Researcher: This site mixes oily helix side chains with charged ones, next to a strand whose backbone offers hydrogen bonds. How does a nanobody satisfy all of these at once? The target is a RelE/ParE family toxin from a type II toxin-antitoxin system in Flavobacteriaceae.

Target: MGFKVLMLREAVVELHVAECYFASKNLSREFLNDFARQLQFLKTTPYSFQVRYRGIRTLNFEQFNYSIHYKVDEEEVVIYRILNQRQNF

Starting nanobody: QVKLQQSGGGLVQPGGSLRLSCAASESISNFKRIGWYRQAPGNQRELVATIYLGDVLYYADSVKGRFTISRDNAKNTVYLQMNNLEPGDTAVYYCNLGRSLTTSSDGGYWGQGTQVTVSS

In silico complex, binder last:
């Protein structure tokens, strides 16, 4: 039995905006595939990632500079935000 | 063109349960958004529950804990299990399938609507 993953409306919008940005670069499929890989960790081992503030944990994308901000409550994972990490290039 | 056929509505007493179904004419596995909306008389249509990317869920606050969205890919069917129904749940319910995460100008396909009435 794994964890049920829910997403707040704000996070849905943020994911969509990022997807559209990467669509202009022909990378939207790769971006969503990276998100899907991170979802597997949330469904199976959501406690494996560091708590930052008020119980919010972060999980980084593998190939993109984005992070999933989430909490765990019983058998549910709630994604609050999906945010760009803001790195130096 | 995807056609959506809805069923399962009706009249129920407060506290009762209903299960809505939405059968698609083709595979639903490739839709990024699979969801249920409702519209009561005099109100704007509101989002009730959604499955995003086949796996991630959203529920409106007014229904969380009482409603469960699900799907059966083998039957190309989307379900909404509605428990502990209240008079405020009275509305026409619509299923929607979309190839984007949001309802854009090409916002996908809509079912014909199913009336749900919660009354004593």

Modeller: The structures and binding effects here may be plausible, but all are computed and none is measured. Numbering is sequential along each chain, with no antibody scheme. Initially, binder CDR2 pairs with the target's strand and lies against its helices, CDR1 forms a salt bridge to target Glu19, and CDR3 covers target Leu15 and His16. Each design edits the incumbent, the best binder so far.

Researcher: What happens with Leu57 to Trp and Tyr58 to Trp?

Modeller: The design ranks higher and becomes the incumbent. Trp57 keeps the backbone hydrogen bonds to target Val5 and Met7 and still rests on Lys4, while Trp58 lies against target Arg9, as tyrosine did. Binder Lys64 gains a salt bridge to target Glu76, and binder Thr102 loses its hydrogen bond to target His16. Larger rings may cover the long basic side chains better, though neither edit is isolated.

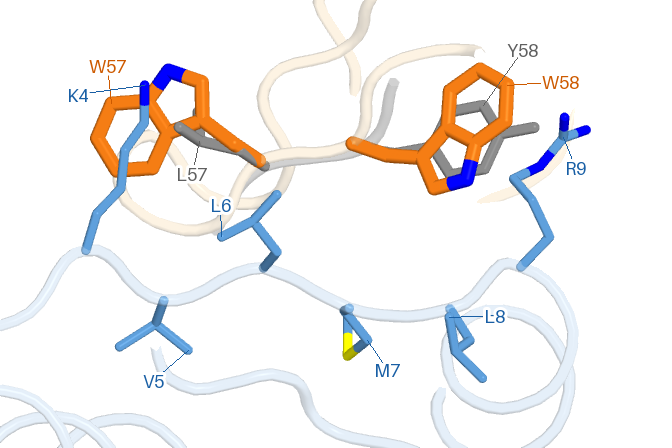
Leu57 to Trp and Tyr58 to Trp beside target Lys4 through Arg9, with old side chains gray, new ones orange and target residues blue. These views use one predicted model apiece and draw its polar contacts as dashes; the text goes by what most predictions agree on, which may be fewer bonds.

Researcher: And Asp55 to Trp, Val56 to Glu and Tyr59 to Glu?

Modeller: A large predicted loss, with no reliable pose. Asp55 paired with target Lys43, and Val56 nestled among target Val5, Leu6, Met7 and Leu39. Removing a salt bridge while pushing a charge into that oily patch is probably costly.

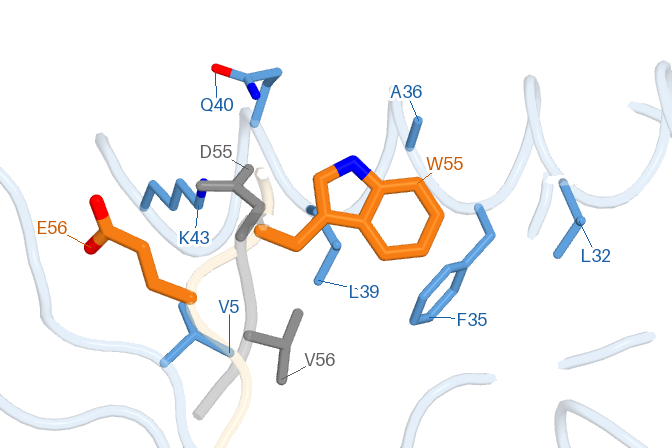
Asp55 to Trp and Val56 to Glu near target Val5, Leu39 and Lys43.

Researcher: What about Asp55 to Thr with Ser105 to Arg?

Modeller: It scores far below the incumbent. Thr55 hydrogen-bonds to target Lys43 but cannot pair with its charge. Arg105 touches target His16 without the hydrogen bond serine made. Either change could be responsible.

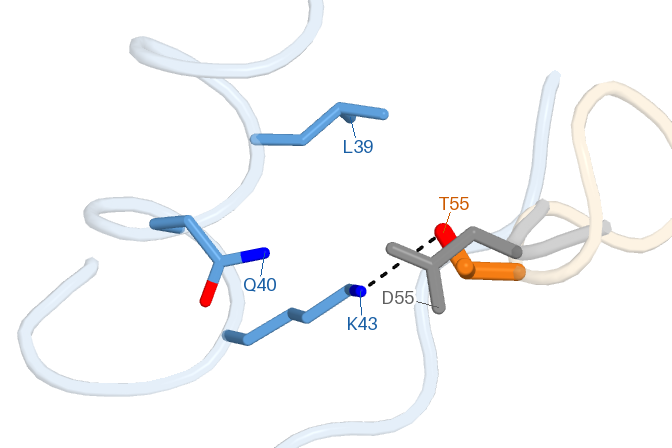
Asp55 to Thr beside target Leu39, Gln40 and Lys43.

Researcher: Take Trp58 to Phe, Tyr59 to Glu, Leu101 to Asn and Ser105 to Glu.

Modeller: That is much less likely to bind, by the model, and its placement is uncertain. Leu101 covered target Leu15 and His16, a job polar asparagine seems poorly suited to, but the other edits may share the blame.

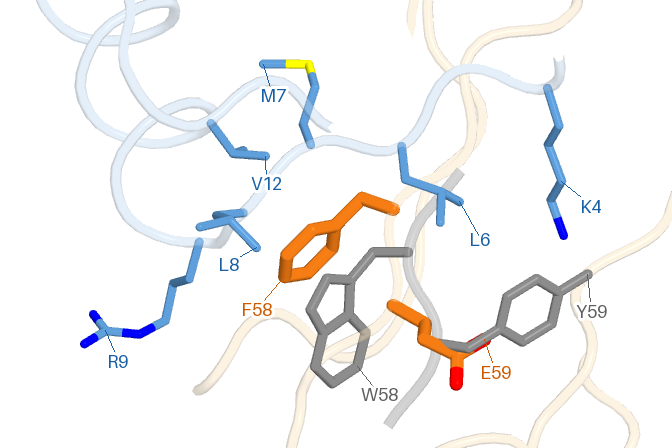
Trp58 to Phe and Tyr59 to Glu near target Lys4, Leu6 and Arg9.

Researcher: How do Tyr52 to Arg, Asp55 to Arg, Tyr59 to Ser and Ser100 to Ile fare?

Modeller: They come out far behind in the prediction, without a trustworthy pose. The ring that sat on target Val12 is gone, and Arg55 would offer target Lys43 a like charge, which plausibly repels it.

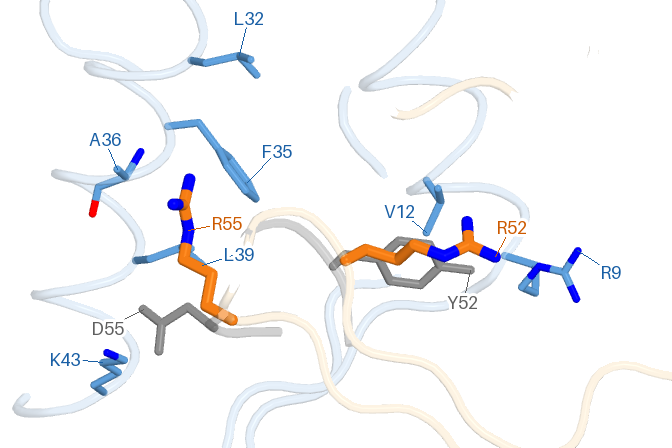
Asp55 to Arg and Tyr52 to Arg, laid onto the earlier pose near target Val12 and Lys43.

Researcher: Consider Asp55 to Gln, Tyr59 to Glu, Leu101 to Asn and Thr102 to Tyr.

Modeller: The design ranks far lower and has no dependable placement. It gives up both the acid facing target Lys43 and the leucine on target Leu15. Tyrosine may also crowd target Val13 and His16, where threonine sat.

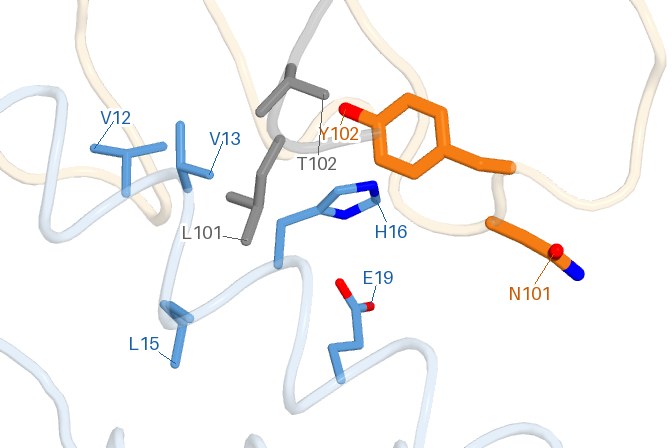
Thr102 to Tyr and Leu101 to Asn, laid onto the earlier pose near target Val13, Leu15 and His16.

Researcher: What do Leu53 to Val and Trp58 to Tyr do?

Modeller: They bring a large predicted loss. Shorter Val53 only grazes target Phe35, which leucine pressed against, although Tyr58 adds a hydrogen bond to target Arg9 and reaches Val12. Binder Lys64 and Ser105 lose their polar links to target Glu76 and His16. With gains and losses mixed, the contacts hardly explain so steep a drop.

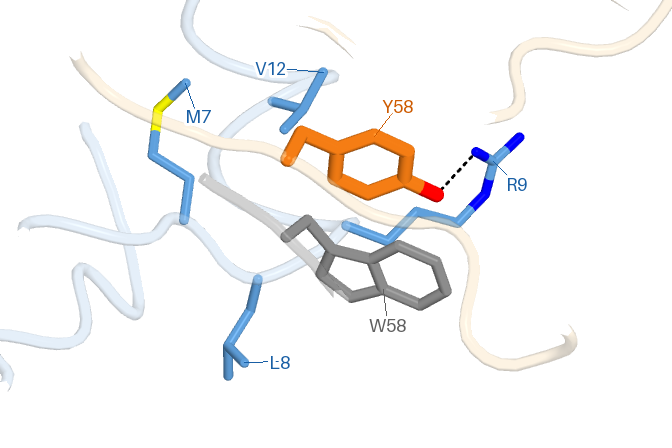
Trp58 to Tyr beside target Arg9 and Val12.

Researcher: And Lys32 to Asn, Val56 to Ala and Trp58 to Tyr?

Modeller: This comes out ahead in the prediction, so all three edits carry forward. Asn32 gives up the salt bridge to target Glu19, suggesting that it is dispensable. Ala56 still meets target Met7 and Leu39, and Tyr58 spans target Leu8, Arg9 and Val12. Binder Tyr52 and Asp55 gain hydrogen bonds to target His16 and Gln40, respectively. Perhaps the smaller alanine lets the loop settle differently.

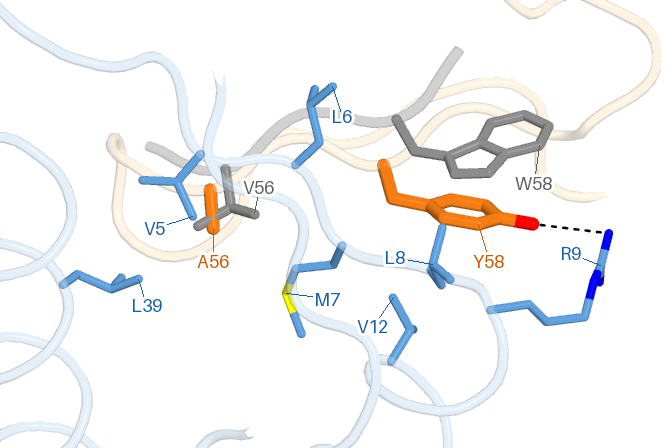
Val56 to Ala and Trp58 to Tyr among target Met7, Leu8, Arg9, Val12 and Leu39.

Researcher: What about Asn32 to Leu, Tyr52 to Ser, Leu53 to Pro and Trp57 to Tyr?

Modeller: It ranks about level, and the incumbent stays. Ser52 loses the contacts with target Val12 and His16, and binder Asp55 loses its salt bridge. However, the new leucine and proline both meet target Leu32, binder Gly54 bonds to target Lys43 through its backbone, and Tyr57 preserves the strand pairing. These changes may offset one another.

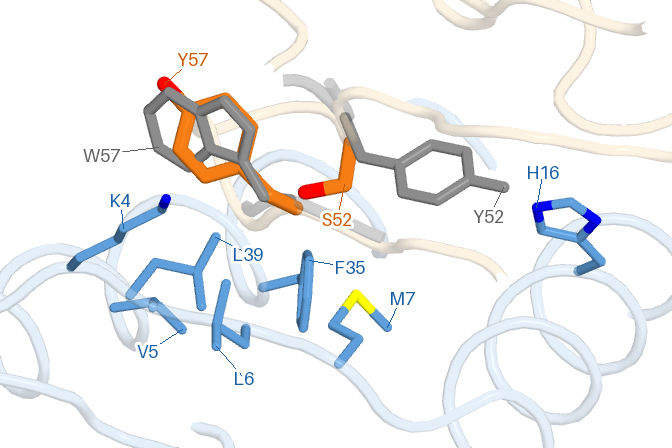
Trp57 to Tyr and Tyr52 to Ser near target Lys4, Met7, His16 and Phe35.

Researcher: Suppose the edits are Asp55 to Gly and Tyr58 to Gly.

Modeller: The design scores far below the incumbent, with no credible pose. Glycine has no side chain to replace the acid's links to target Gln40 and Lys43 or the ring's cover over target Leu8, Arg9 and Val12. It may also loosen the loop.

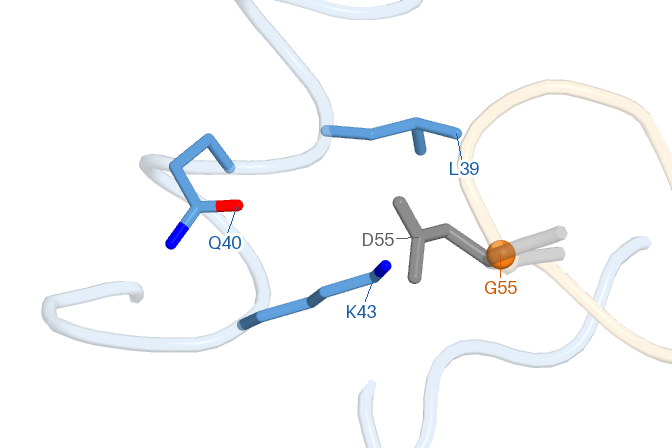
Asp55 to Gly beside target Leu39, Gln40 and Lys43.

Researcher: And Tyr52 to Glu, Ser100 to Val and Leu101 to Arg?

Modeller: Binding is far less likely, by the model, and the pose is unresolved. Tyr52 sat on target Val12, and Leu101 lay against target Leu15, Glu19 and Leu32. Charges probably suit these largely nonpolar spots badly, even with an acid near the arginine.

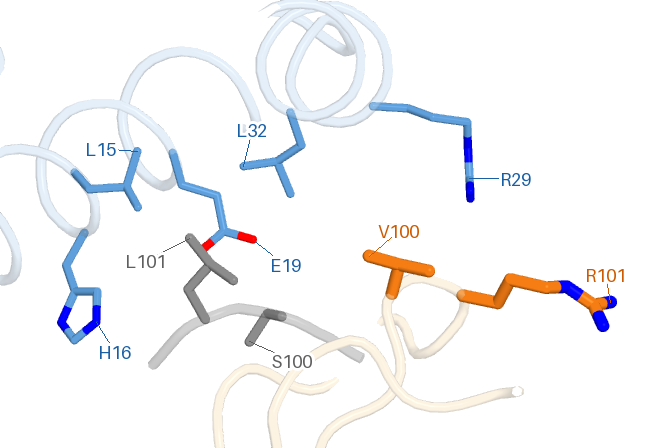
Leu101 to Arg and Ser100 to Val, laid onto the earlier pose near target Leu15, Glu19 and Leu32.

Researcher: How about Ser100 to Lys with Leu101 to Arg?

Modeller: It ranks much lower. The binder shifts, leaving Lys100 without a stable partner and Arg101 just brushing target Arg29. Leucine's packing is gone, as are its backbone hydrogen bonds to target His16 and Glu19. Since Ser100 contributed little contact, losing the leucine is the likelier cause.

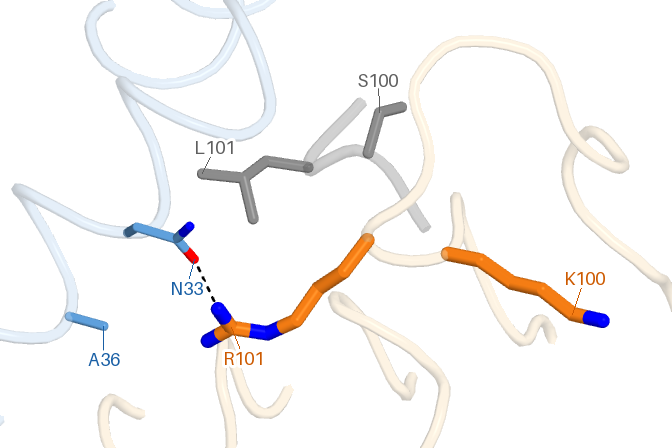
Leu101 to Arg and Ser100 to Lys near target Asn33 and Ala36, with the old binder laid onto the new pose.

Researcher: What comes of Asp55 to Tyr, Tyr58 to Met and Thr102 to His?

Modeller: The predicted loss is large. Tyr55 reaches the backbone of target Phe3 but forfeits the links to Gln40 and the charge of Lys43. Met58 no longer covers target Leu8. His102 stays on target His16, yet binder Tyr52 and Leu101 lose their hydrogen bonds there. The new contacts apparently cannot compensate.

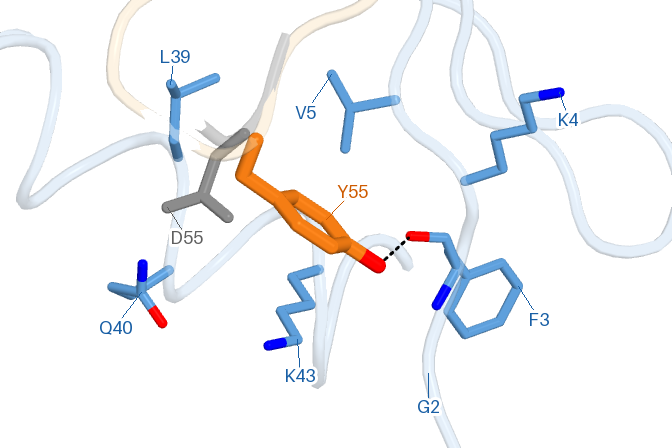
Asp55 to Tyr near target Phe3, Val5, Gln40 and Lys43.

Researcher: Take Tyr52 to Met, Leu53 to Val, Asp55 to Met and Ala56 to Met.

Modeller: That comes out far behind in the prediction and cannot be placed reliably. Methionine cannot replace the bonds from Tyr52 to target His16 or from Asp55 to target Lys43, and it may overfill alanine's space by target Met7 and Leu39.

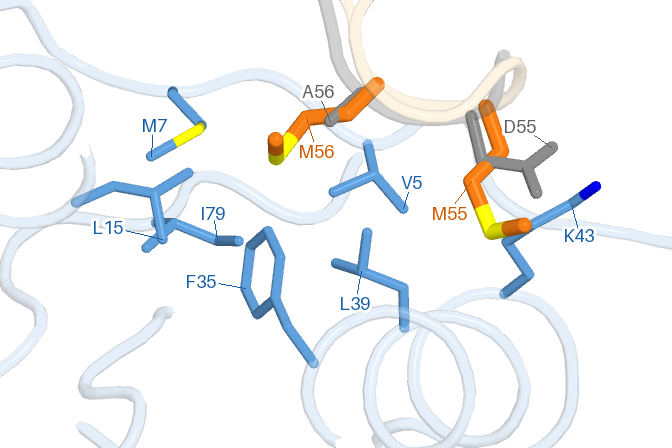
Asp55 to Met and Ala56 to Met near target Met7, Leu39 and Lys43.

Researcher: And Trp57 to Phe, Tyr58 to Leu and Leu101 to Arg?

Modeller: It scores far below the incumbent, with no convincing pose. Position 57 bonds through its backbone, so phenylalanine seems a mild change. Losing the ring over target Arg9, or putting a charge against target Leu15, is more suspect.

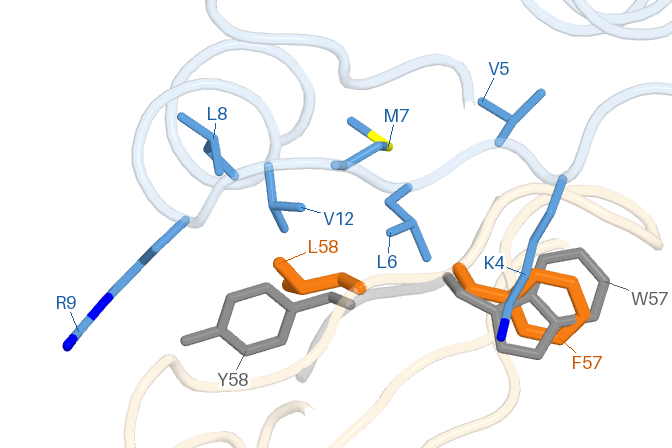
Tyr58 to Leu and Trp57 to Phe along target Lys4 through Arg9 and Val12.

Researcher: What about Leu53 to Lys, Asp55 to Arg, Tyr58 to His and Ser100 to Asn?

Modeller: The design ranks far lower, and its position is uncertain. Lys53 would bring charge to oily target Phe35 and Leu39, while Arg55 would face target Lys43. His58 also offers less surface than tyrosine. Any of these could hurt.

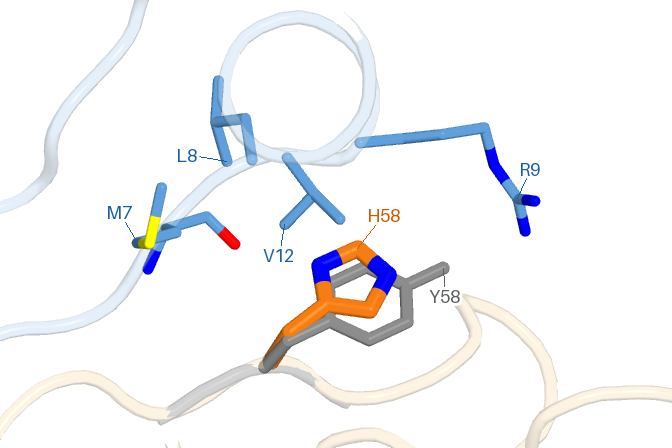
Tyr58 to His, laid onto the earlier pose near target Leu8, Arg9 and Val12.

Researcher: And Arg33 to Ile, Leu53 to Val, Trp57 to Leu and Thr102 to Asn?

Modeller: A predicted gain, making this the incumbent. Leu57 keeps the strand pairing and adds target Leu6. Val53 trades target Phe35 and Leu39 for Leu32, and binder Tyr52 extends onto target Met7 and Leu15. Ile33 skims target His16, where arginine had no steady partner, while Asn102 leaves it. Better nonpolar packing may outweigh the lost hydrogen bonds to target Gln40 and Glu19. Val53 also appears in losing designs, so its effect probably depends on its neighbours.

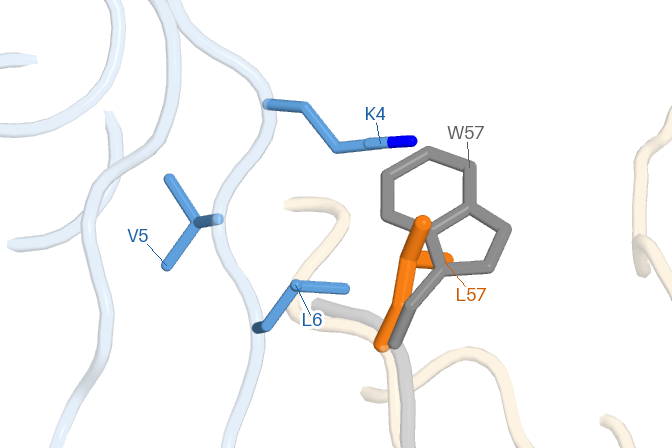
Trp57 to Leu beside target Lys4, Val5 and Leu6.

Researcher: Which design is best overall?

Modeller: That last one, which ranks far higher than the start and has a confidently predicted interface. Positions 57 and 58 are back to their original residues, leaving Asn32, Ile33, Val53, Ala56 and Asn102 as the binder's differences.

Final nanobody: QVKLQQSGGGLVQPGGSLRLSCAASESISNFNIIGWYRQAPGNQRELVATIYVGDALYYADSVKGRFTISRDNAKNTVYLQMNNLEPGDTAVYYCNLGRSLNTSSDGGYWGQGTQVTVSS

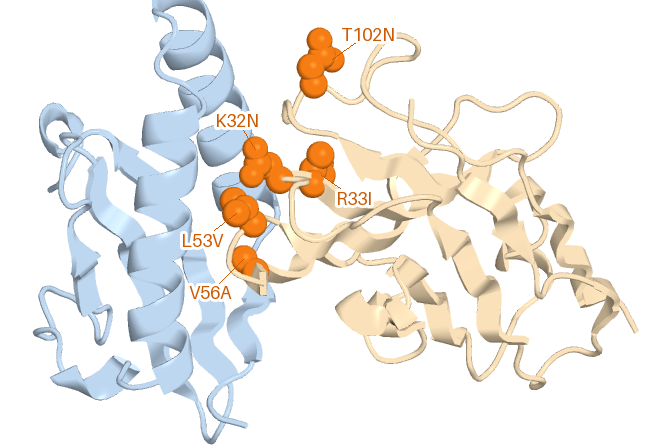
The final complex, with the target pale blue, the binder pale orange and side chains that differ from the start as orange spheres.

Researcher: What does this target want from a binder?

Modeller: The predictions favor a CDR2 backbone paired with target Val5 and Met7 through position 57, where leucine, tryptophan and tyrosine all fit. They favor a small nonpolar residue at 56, a nonpolar one at 53, and an aromatic at 58 over target Arg9. Tyr52 and Leu101 cover the helix around target Leu15 and His16, though the tyrosine seems replaceable alongside other edits. Asp55 complements target Lys43, and every design replacing it ranks far lower.

Because edits come in groups, individual preferences remain inferences. The predictions argue against charges at binder positions 52, 53, 56 and 101, against a positive charge at 55, and against trading Leu101 for a polar side chain.